Q: The target is the ubiquinone/menaquinone biosynthesis methyltransferase from Methanoregula sp. PtaB.Bin085.

Target sequence: MLDAACGTGIVAVDLNEWMLRVGRHCTAREGTTTIEWYQSDITRMPVSDGEFDMVLCQQGLRFFPDKAAALQEMARVLAPGGRLALSVWGRAEKSPHVGIICDVFRDYFGEDSTTIFKVACSLSDPAVLRNLAGDAGFTGISIRSGVKIARHPSPAELLPAYFSAFPVAAQISALPEEERDGMFRCMMTQLVPSTENNGLAVPTENIPQTAEKE

Starting minibinder: HFSLFDLAFFFYNGMQFGDYEEADEIIKEIKEKLEKENVPPETKKEALEAIQEYEEFMKNYKKLSFLKAYFEAMEIASKILLIMAQLFIEELNQ

The two are predicted to dock like this:
Amino acid sequence: MLDAACGTGIVAVDLNEWMLRVGRHCTAREGTTTIEWYQSDITRMPVSDGEFDMVLCQQGLRFFPDKAAALQEMARVLAPGGRLALSVWGRAEKSPHVGIICDVFRDYFGEDSTTIFKVACSLSDPAVLRNLAGDAGFTGISIRSGVKIARHPSPAELLPAYFSAFPVAAQISALPEEERDGMFRCMMTQLVPSTENNGLAVPTENIPQTAEKE
Amino acid sequence: HFSLFDLAFFFYNGMQFGDYEEADEIIKEIKEKLEKENVPPETKKEALEAIQEYEEFMKNYKKLSFLKAYFEAMEIASKILLIMAQLFIEELNQ
């Protein structure tokens, strides 16, 4: 039986399997909260209007082609006063490594494989996101933004961890080991010019946001 | 002005990107809010224990490989986020 009481619980919409694993473990707490975990298309959730108090969409929204439909569905399942938490990427030109990775992806998987990177950066203007969220019925949008410089001592350690959070992780894992290793070597070779003092400096813009449903 | 849940979500994002200076600032804000607000004692205890895990992580993370540090950081951040999400839901439904 689905234990999603009307107007209570959390909908976690996250493509990161690590987050889903932790959330399921924590739902064993009796009597106070029902958490529903979805790792799928959030434009058609099989739940009633106003059924949940919270939607967590860490990393997921930027990968959906129809951002407006996704936000409208998140608003539909939230009760009045419910809360949304999400994050989006900033502009691709502020993250040059995205271009390098995209080019290597094109070489290994073809042009159609690069669409996910274009979609992932499509909400980089906060005004666009605010308008879409406002149209869906969200208010009180809180943003904590900035370009961060992540420093990594080893690109070889960085690239597998970086892709573990992407929806393409299964596509990469399906490659024969030799081809996967070759792809990562290619990416590392092209990233060498960005290396500072034997470390990789990766400018990354991530924009975490919260909002309230009226 | 940010709620405990908002701060926990921002902390999660700081930990995800290895921005430990920002994460440390946010933890200070969370600790201050836990002392000022009327938080249920059991929830406050769980939150402070998770914050202690963060503080231990900060003493030792430079000795870890990048990948091990990343997974420990995300485990701690997820724990704090879920504690504050549950608190929000409990307060909303009172």

A: All structures and outcomes here come from computation, not measurement.

Q: Does the binder with N13D/F66Y bind more poorly than the starting design, our reference?

A: No, it is predicted to bind more strongly, and becomes the reference. D13 keeps the asparagine's hydrogen bonds to target Q58 and N206, adds one to target S87, and pairs its negative charge with target K148. Y66 hydrogen-bonds to the backbone of target R151, which phenylalanine's ring cannot do. Either change could be responsible.

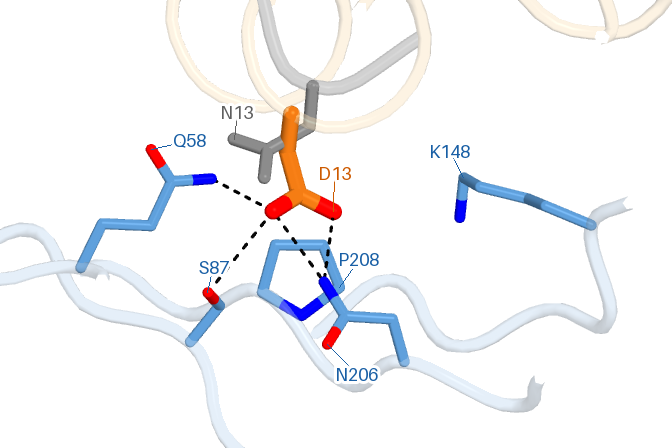
N13D beside target Q58, S87, K148, N206 and P208, with the old side chain gray, the new one orange and target residues blue. In every panel, a dashed line is a polar contact in that particular model; the discussion ignores those that don't recur across predictions.

Q: How does binding shift, if at all, with L81Y/L92K?

A: Predicted binding shifts downward. Both new side chains add contacts: Y81 reaches target L56 as well as M19, and K92 forms a salt bridge with target D53. However, binder D13 loses its hydrogen bond to target Q58, which may outweigh those gains.

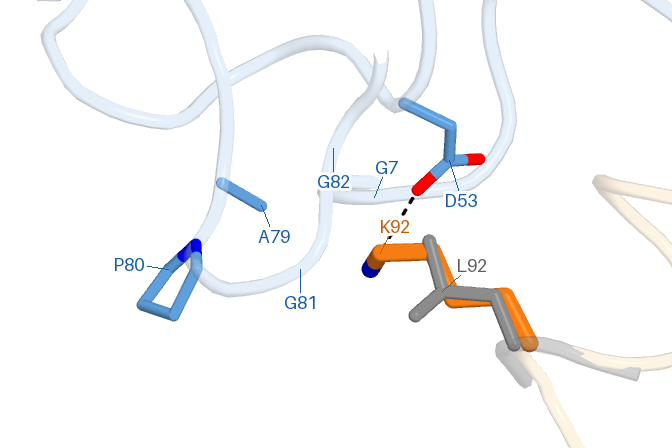
L92K near target D53 and G81.

Q: What would you expect D13Q/Q16Y to do to binding?

A: Probably weaken it. Neutral Q13 still hydrogen-bonds to target Q58 and N206, but gives up the links to target S87 and K148. Farther along the first helix, Y16 only grazes target Q58, where glutamine makes a hydrogen bond. Both changes thin out the same polar network.

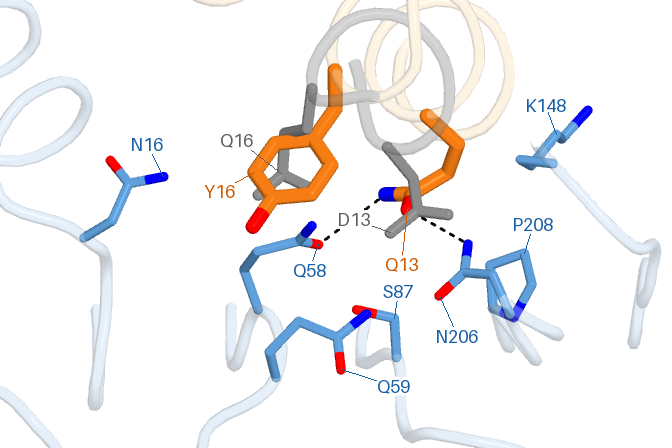
D13Q and Q16Y with target Q58, S87, K148 and N206.

Q: Explain how F9T/F10P/D13H/F88T changes binding.

A: It severely erodes predicted binding, leaving no reliable pose. The design removes D13's charge and the rings that rest on target A85, L86 and P208 (F9), S142 and R144 (F10), and M54 and R83 (F88). Proline may also disrupt the first helix. The blame cannot be divided.

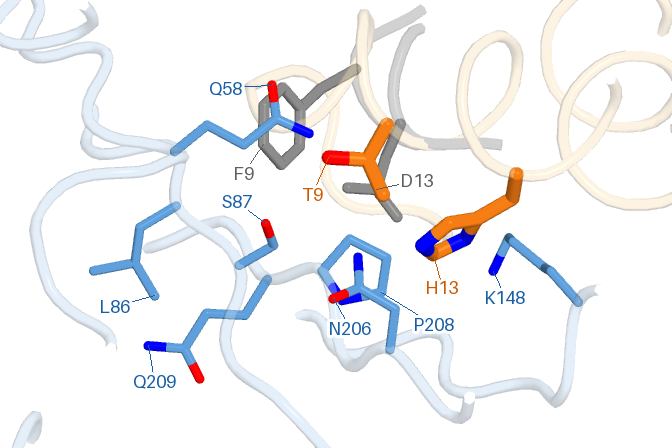
F9T and D13H laid onto the earlier pose, near target Q58, L86, K148 and P208.

Q: How would binding shift if the binder took on F9K/F17N?

A: It would likely weaken a great deal. K9 hydrogen-bonds to target S87 and the L86 backbone, but leaves target P208 and brings a charge into a largely nonpolar site. N17 barely reaches target A150 and N206, which phenylalanine covers along with K148. Binder D13 also loses its bond to target Q58. The new polar contacts apparently cannot replace aromatic packing.

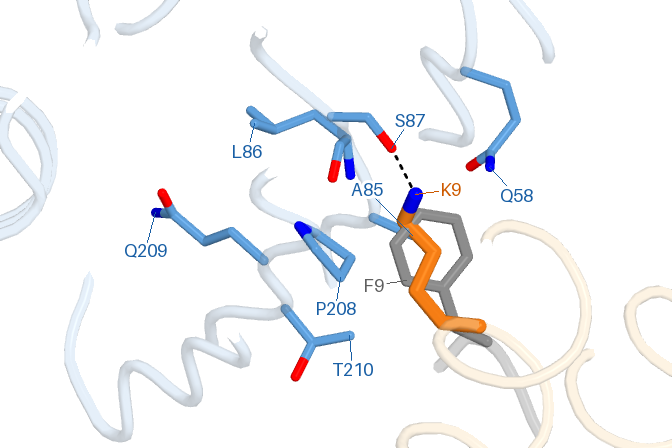
F9K among target A85, L86, S87 and P208.

Q: Is F2Q/F9Y/D13L/L81M a poorer binder than the reference?

A: Yes, far poorer in the prediction. L13 still touches target P208, but cannot make aspartate's hydrogen bonds or salt bridge, a plausible cost. Y9 trades target P208 for a bond to the L86 backbone, and M81 lets go of target M19. Q2 gains hydrogen bonds to target S142 and R144 without rescuing the design.

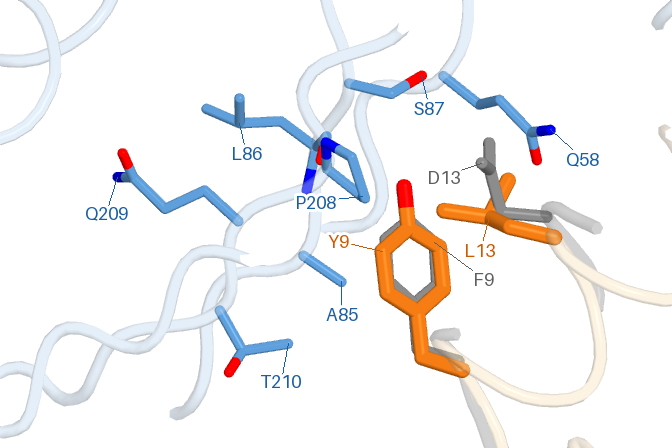
F9Y and D13L near target Q58, L86, S87 and P208.

Q: Does binding move either way with F10N/L92N?

A: It is predicted to fall. N10 retains target R144 and P208 but loses S142, while N92 no longer rests on target D53 and G81. The pose shifts, and the binder's fourth helix loses contacts with target M19 and V22. These small polar side chains may offer too little packing surface.

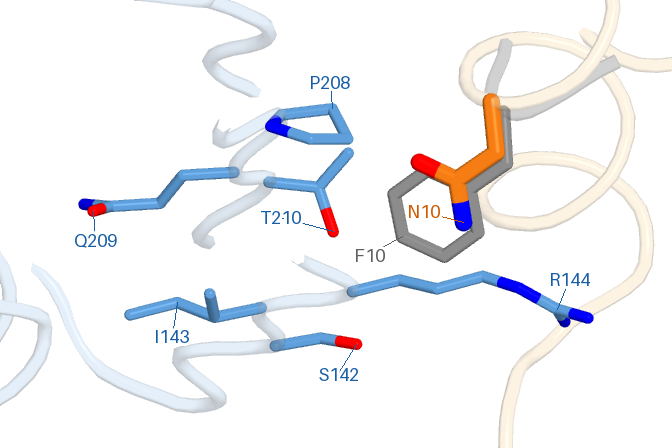
F10N beside target S142, R144 and P208.

Q: What do you expect from F5Q/Q16L/E29D/L82W?

A: Probably weaker binding. W82 extends leucine's packing to target I10, G23, I35 and L56, and hydrogen-bonds to the M19 backbone. But Q5 merely brushes target R83, abandoning phenylalanine's patch around M54, L56 and A85. L16 cannot hydrogen-bond to target Q58, and the shorter D29 loses the salt bridge to target R144. Those losses could mask a benefit from tryptophan.

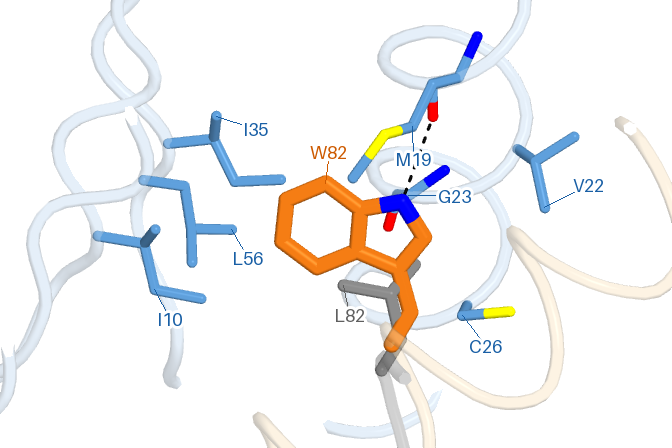
L82W among target I10, M19, V22, C26 and L56.

Q: Briefly, how does F17Y/E25I/Y66F/S78G change binding?

A: It leaves predicted binding about as is, so the reference stays. Y17 loses target K148 but gains a backbone-to-backbone hydrogen bond with target R151, while F66 loses its own bond to that residue. G78 gives up target V22, and I25 hardly touches target R144. Gains and losses may cancel.

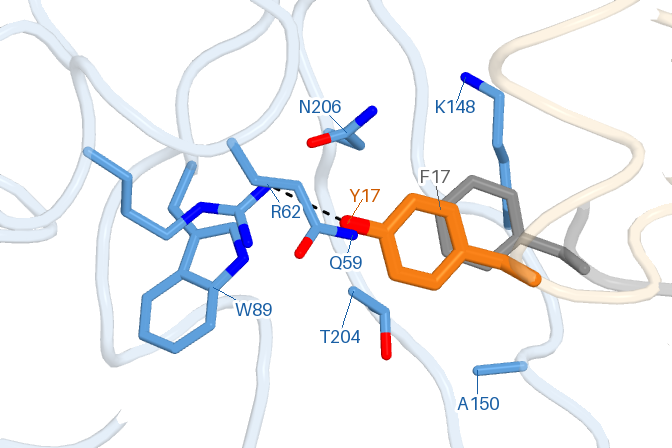
F17Y near target K148, A150 and N206.

Q: What if the binder took on D6H/L92Y?

A: Binding would likely weaken drastically, and no trustworthy pose emerges. In the reference, D6 forms a salt bridge with target R83 and hydrogen-bonds to target S142 and T210, a network that the bulkier, mostly neutral histidine may not sustain. Y92 could also crowd target D53 and G81, but neither explanation is tested alone.

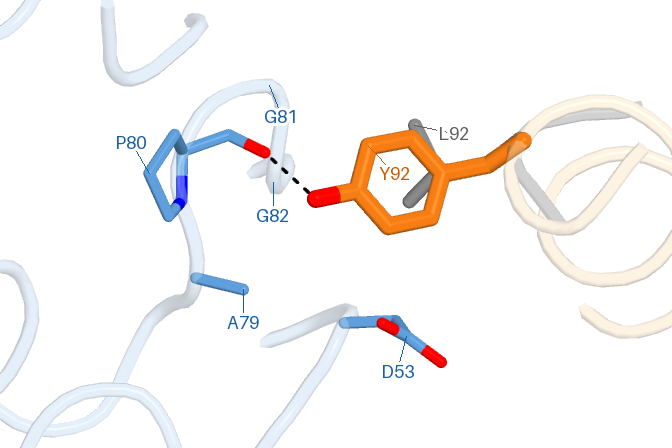
L92Y beside target D53, P80 and G81.

Q: Does F10M/E22L/I26R/E42W bind more poorly than the reference?

A: Yes, predicted binding drops sharply, with no dependable pose. M10 removes a ring from target R144 and P208, L22 cannot keep glutamate's salt bridges to target R144 and K148, and R26 puts a positive charge where isoleucine touches that same arginine. Together they probably suit this basic patch badly. Binder E42 has no steady contact to lose.

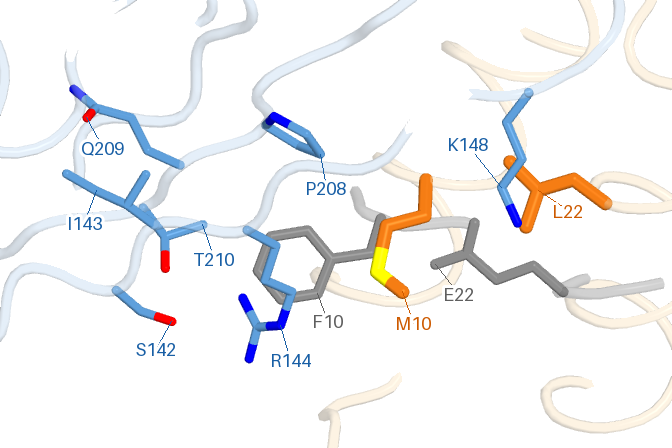
F10M and E22L near target R144, K148 and P208.

Q: Which way, if any, does F5I/L82F shift binding?

A: Steeply downward, by prediction. Of phenylalanine's target partners M54, L56, R83, A85 and T210, I5 keeps only M54. F82 holds target M19 and V22 but loses C26. Though both changes stay hydrophobic, packing shrinks, suggesting that shape matters too.

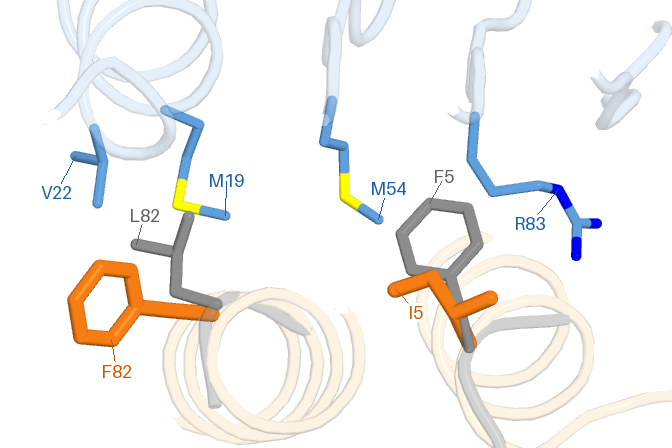
L82F and F5I near target M19, V22, M54 and R83, with the old binder laid onto the new pose.

Q: What should F5L/D13Q/E42K/F71K do to binding strength?

A: Probably weaken it greatly. L5 reaches only target M54 and R83, and Q13 again lacks the links to target S87 and K148. Binder L82 also slips off target M19 and V22. K71 still touches target W18, and position 42 stays off the interface, so positions 5 and 13 are the likelier causes.

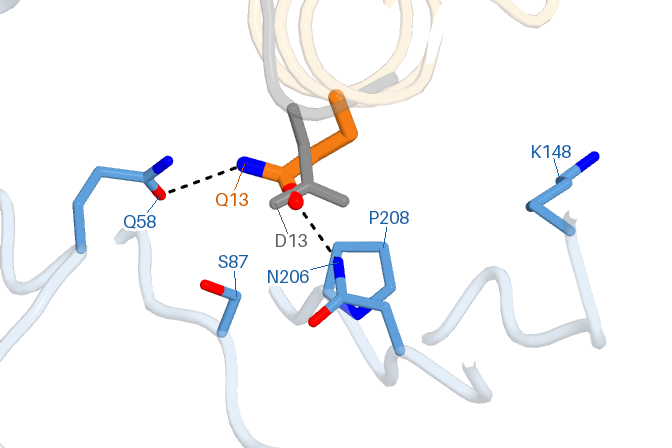
D13Q with target Q58, S87, K148 and N206.

Q: What does E46Q/L82M do?

A: It leaves computed binding roughly unchanged, and is not kept. Q46 loses the salt bridge to target R29, and M82 retains target M19 but not V22 or C26. Those contacts appear dispensable here.

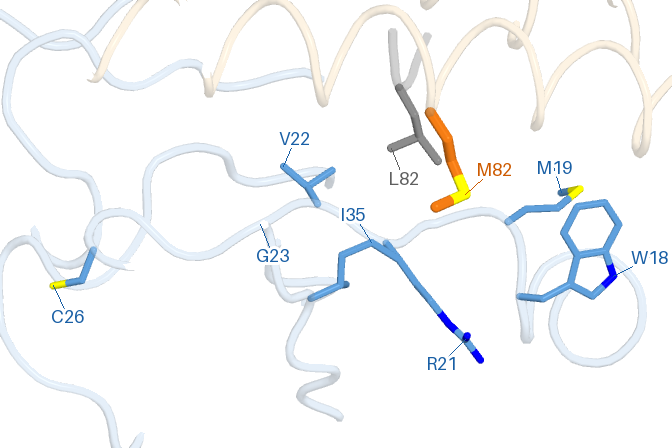
L82M near target M19, V22 and C26.

Q: How would binding respond to F17Y/N93H?

A: It is predicted to strengthen, making this the new reference. Y17 preserves the ring's packing on target K148, A150 and N206, and adds hydrogen bonds to target N206 and, backbone to backbone, R151. H93 keeps a hydrogen bond to target D53 while adding one to the G7 backbone and touching T8. F17Y gives no net gain with its earlier companions, so it cannot take sole credit.

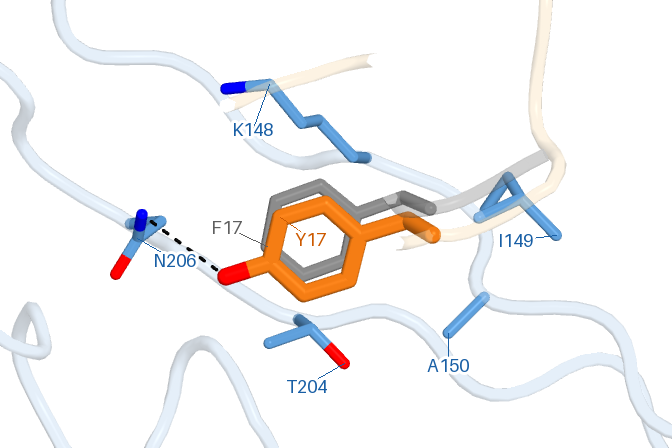
F17Y beside target K148, A150 and N206.

Q: Does F10Y/Y66R/L81Y/A85D fall below this reference?

A: Yes, far below in predicted binding. Y10 gains hydrogen bonds to target S142 but loses Q209, R66 keeps target P153 but loses R151 and H152, and Y81 swaps target M19 for M54. D85 sets a negative charge against nonpolar target M54, next to acidic D53, which may be costly. Binder F5, D6 and D13 also lose some packing.

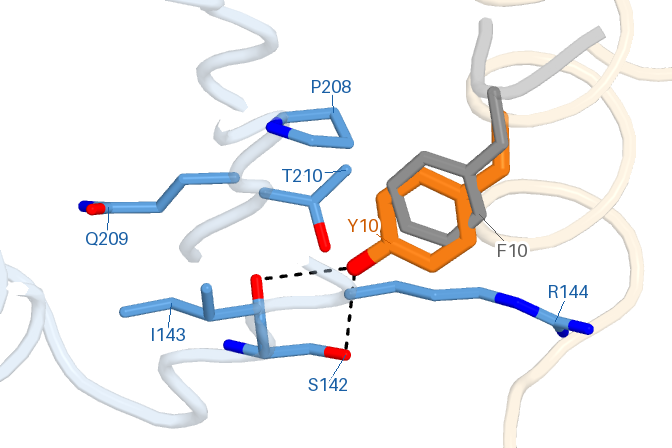
F10Y near target S142, R144 and P208.

Q: Is there any shift with S3D/E25D?

A: Essentially none is predicted, so the reference stands. D3, near the binder's N-terminus, turns a glancing contact with target R83 into a salt bridge, while D25 loses a faint contact with target R144. A salt bridge at the edge may gain little over contact with water.

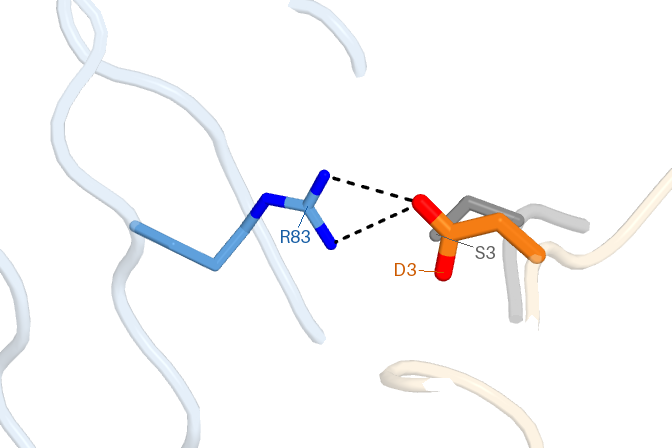
S3D beside target R83.

Q: What would you expect of F71E/E75Y/A85R/L92R?

A: Probably stronger binding, and it becomes the reference. The fourth helix changes partners: positions 71 and 75 leave target W18, with E71 skimming target H25, C26 and R29, and Y75 lying against target R29 and E30. R85 touches target I10 and forms a salt bridge with target D53, while R92 keeps only target G81. Binder Y17 gains hydrogen bonds to target Q59 and W89, though binder D6 loses its salt bridge to target R83. Better charge matching may help, but no change is isolated.

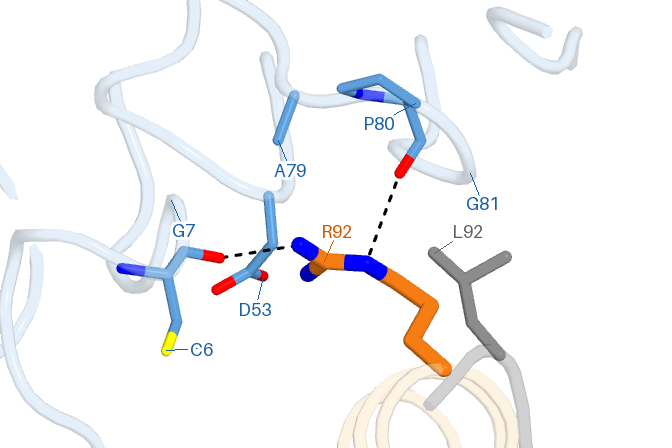
L92R near target D53 and G81, with the old binder laid onto the new pose.

Q: Which design is best overall?

A: This last one, which carries N13D/F17Y/F66Y/F71E/E75Y/A85R/L92R/N93H. It has a confidently modelled interface and far stronger predicted binding than the start.

Final sequence: HFSLFDLAFFFYDGMQYGDYEEADEIIKEIKEKLEKENVPPETKKEALEAIQEYEEFMKNYKKLSYLKAYEEAMYIASKILLIMRQLFIEERHQ

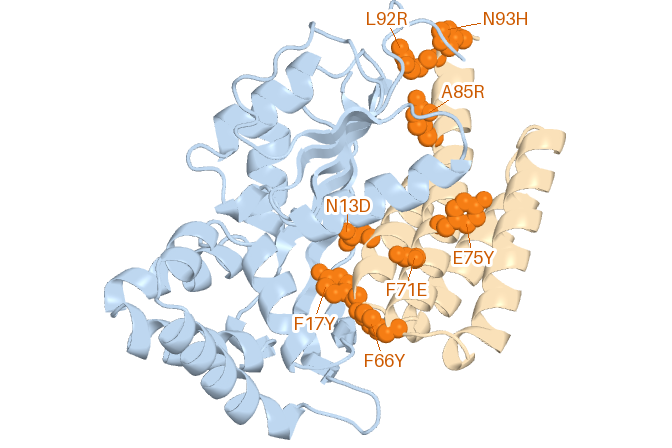
The whole final complex, with the target pale blue, the binder pale orange and side chains that differ from the start as orange spheres.

Q: What does this target want from a binder?

A: The predictions favor a first helix with phenylalanines at 5, 9 and 10, covering the target's strands around M54, L86, R144 and P208. They favor aspartate at 13, hydrogen-bonded to target Q58, S87 and N206, although its K148 salt bridge is absent from the final model. Every design replacing one of these four residues fares worse, albeit always with other changes.

Around that core, the favored binder keeps D6 against target S142 and T210, and offers E22 and E29 to the basic patch at target R144 and K148. Tyrosines at 17 and 66 combine packing with hydrogen bonds near target R151. On the fourth helix, R85 complements target D53 and Y75 covers target R29, though support for both comes from one combined design.

The predictions argue against shrinking the core rings, adding hydroxyls to those at 9 and 10, neutralizing D13, or placing an acid at 85 or a positive charge at 26. Extra polar contacts accompany gains when the core is intact, and do not make up for disturbing it.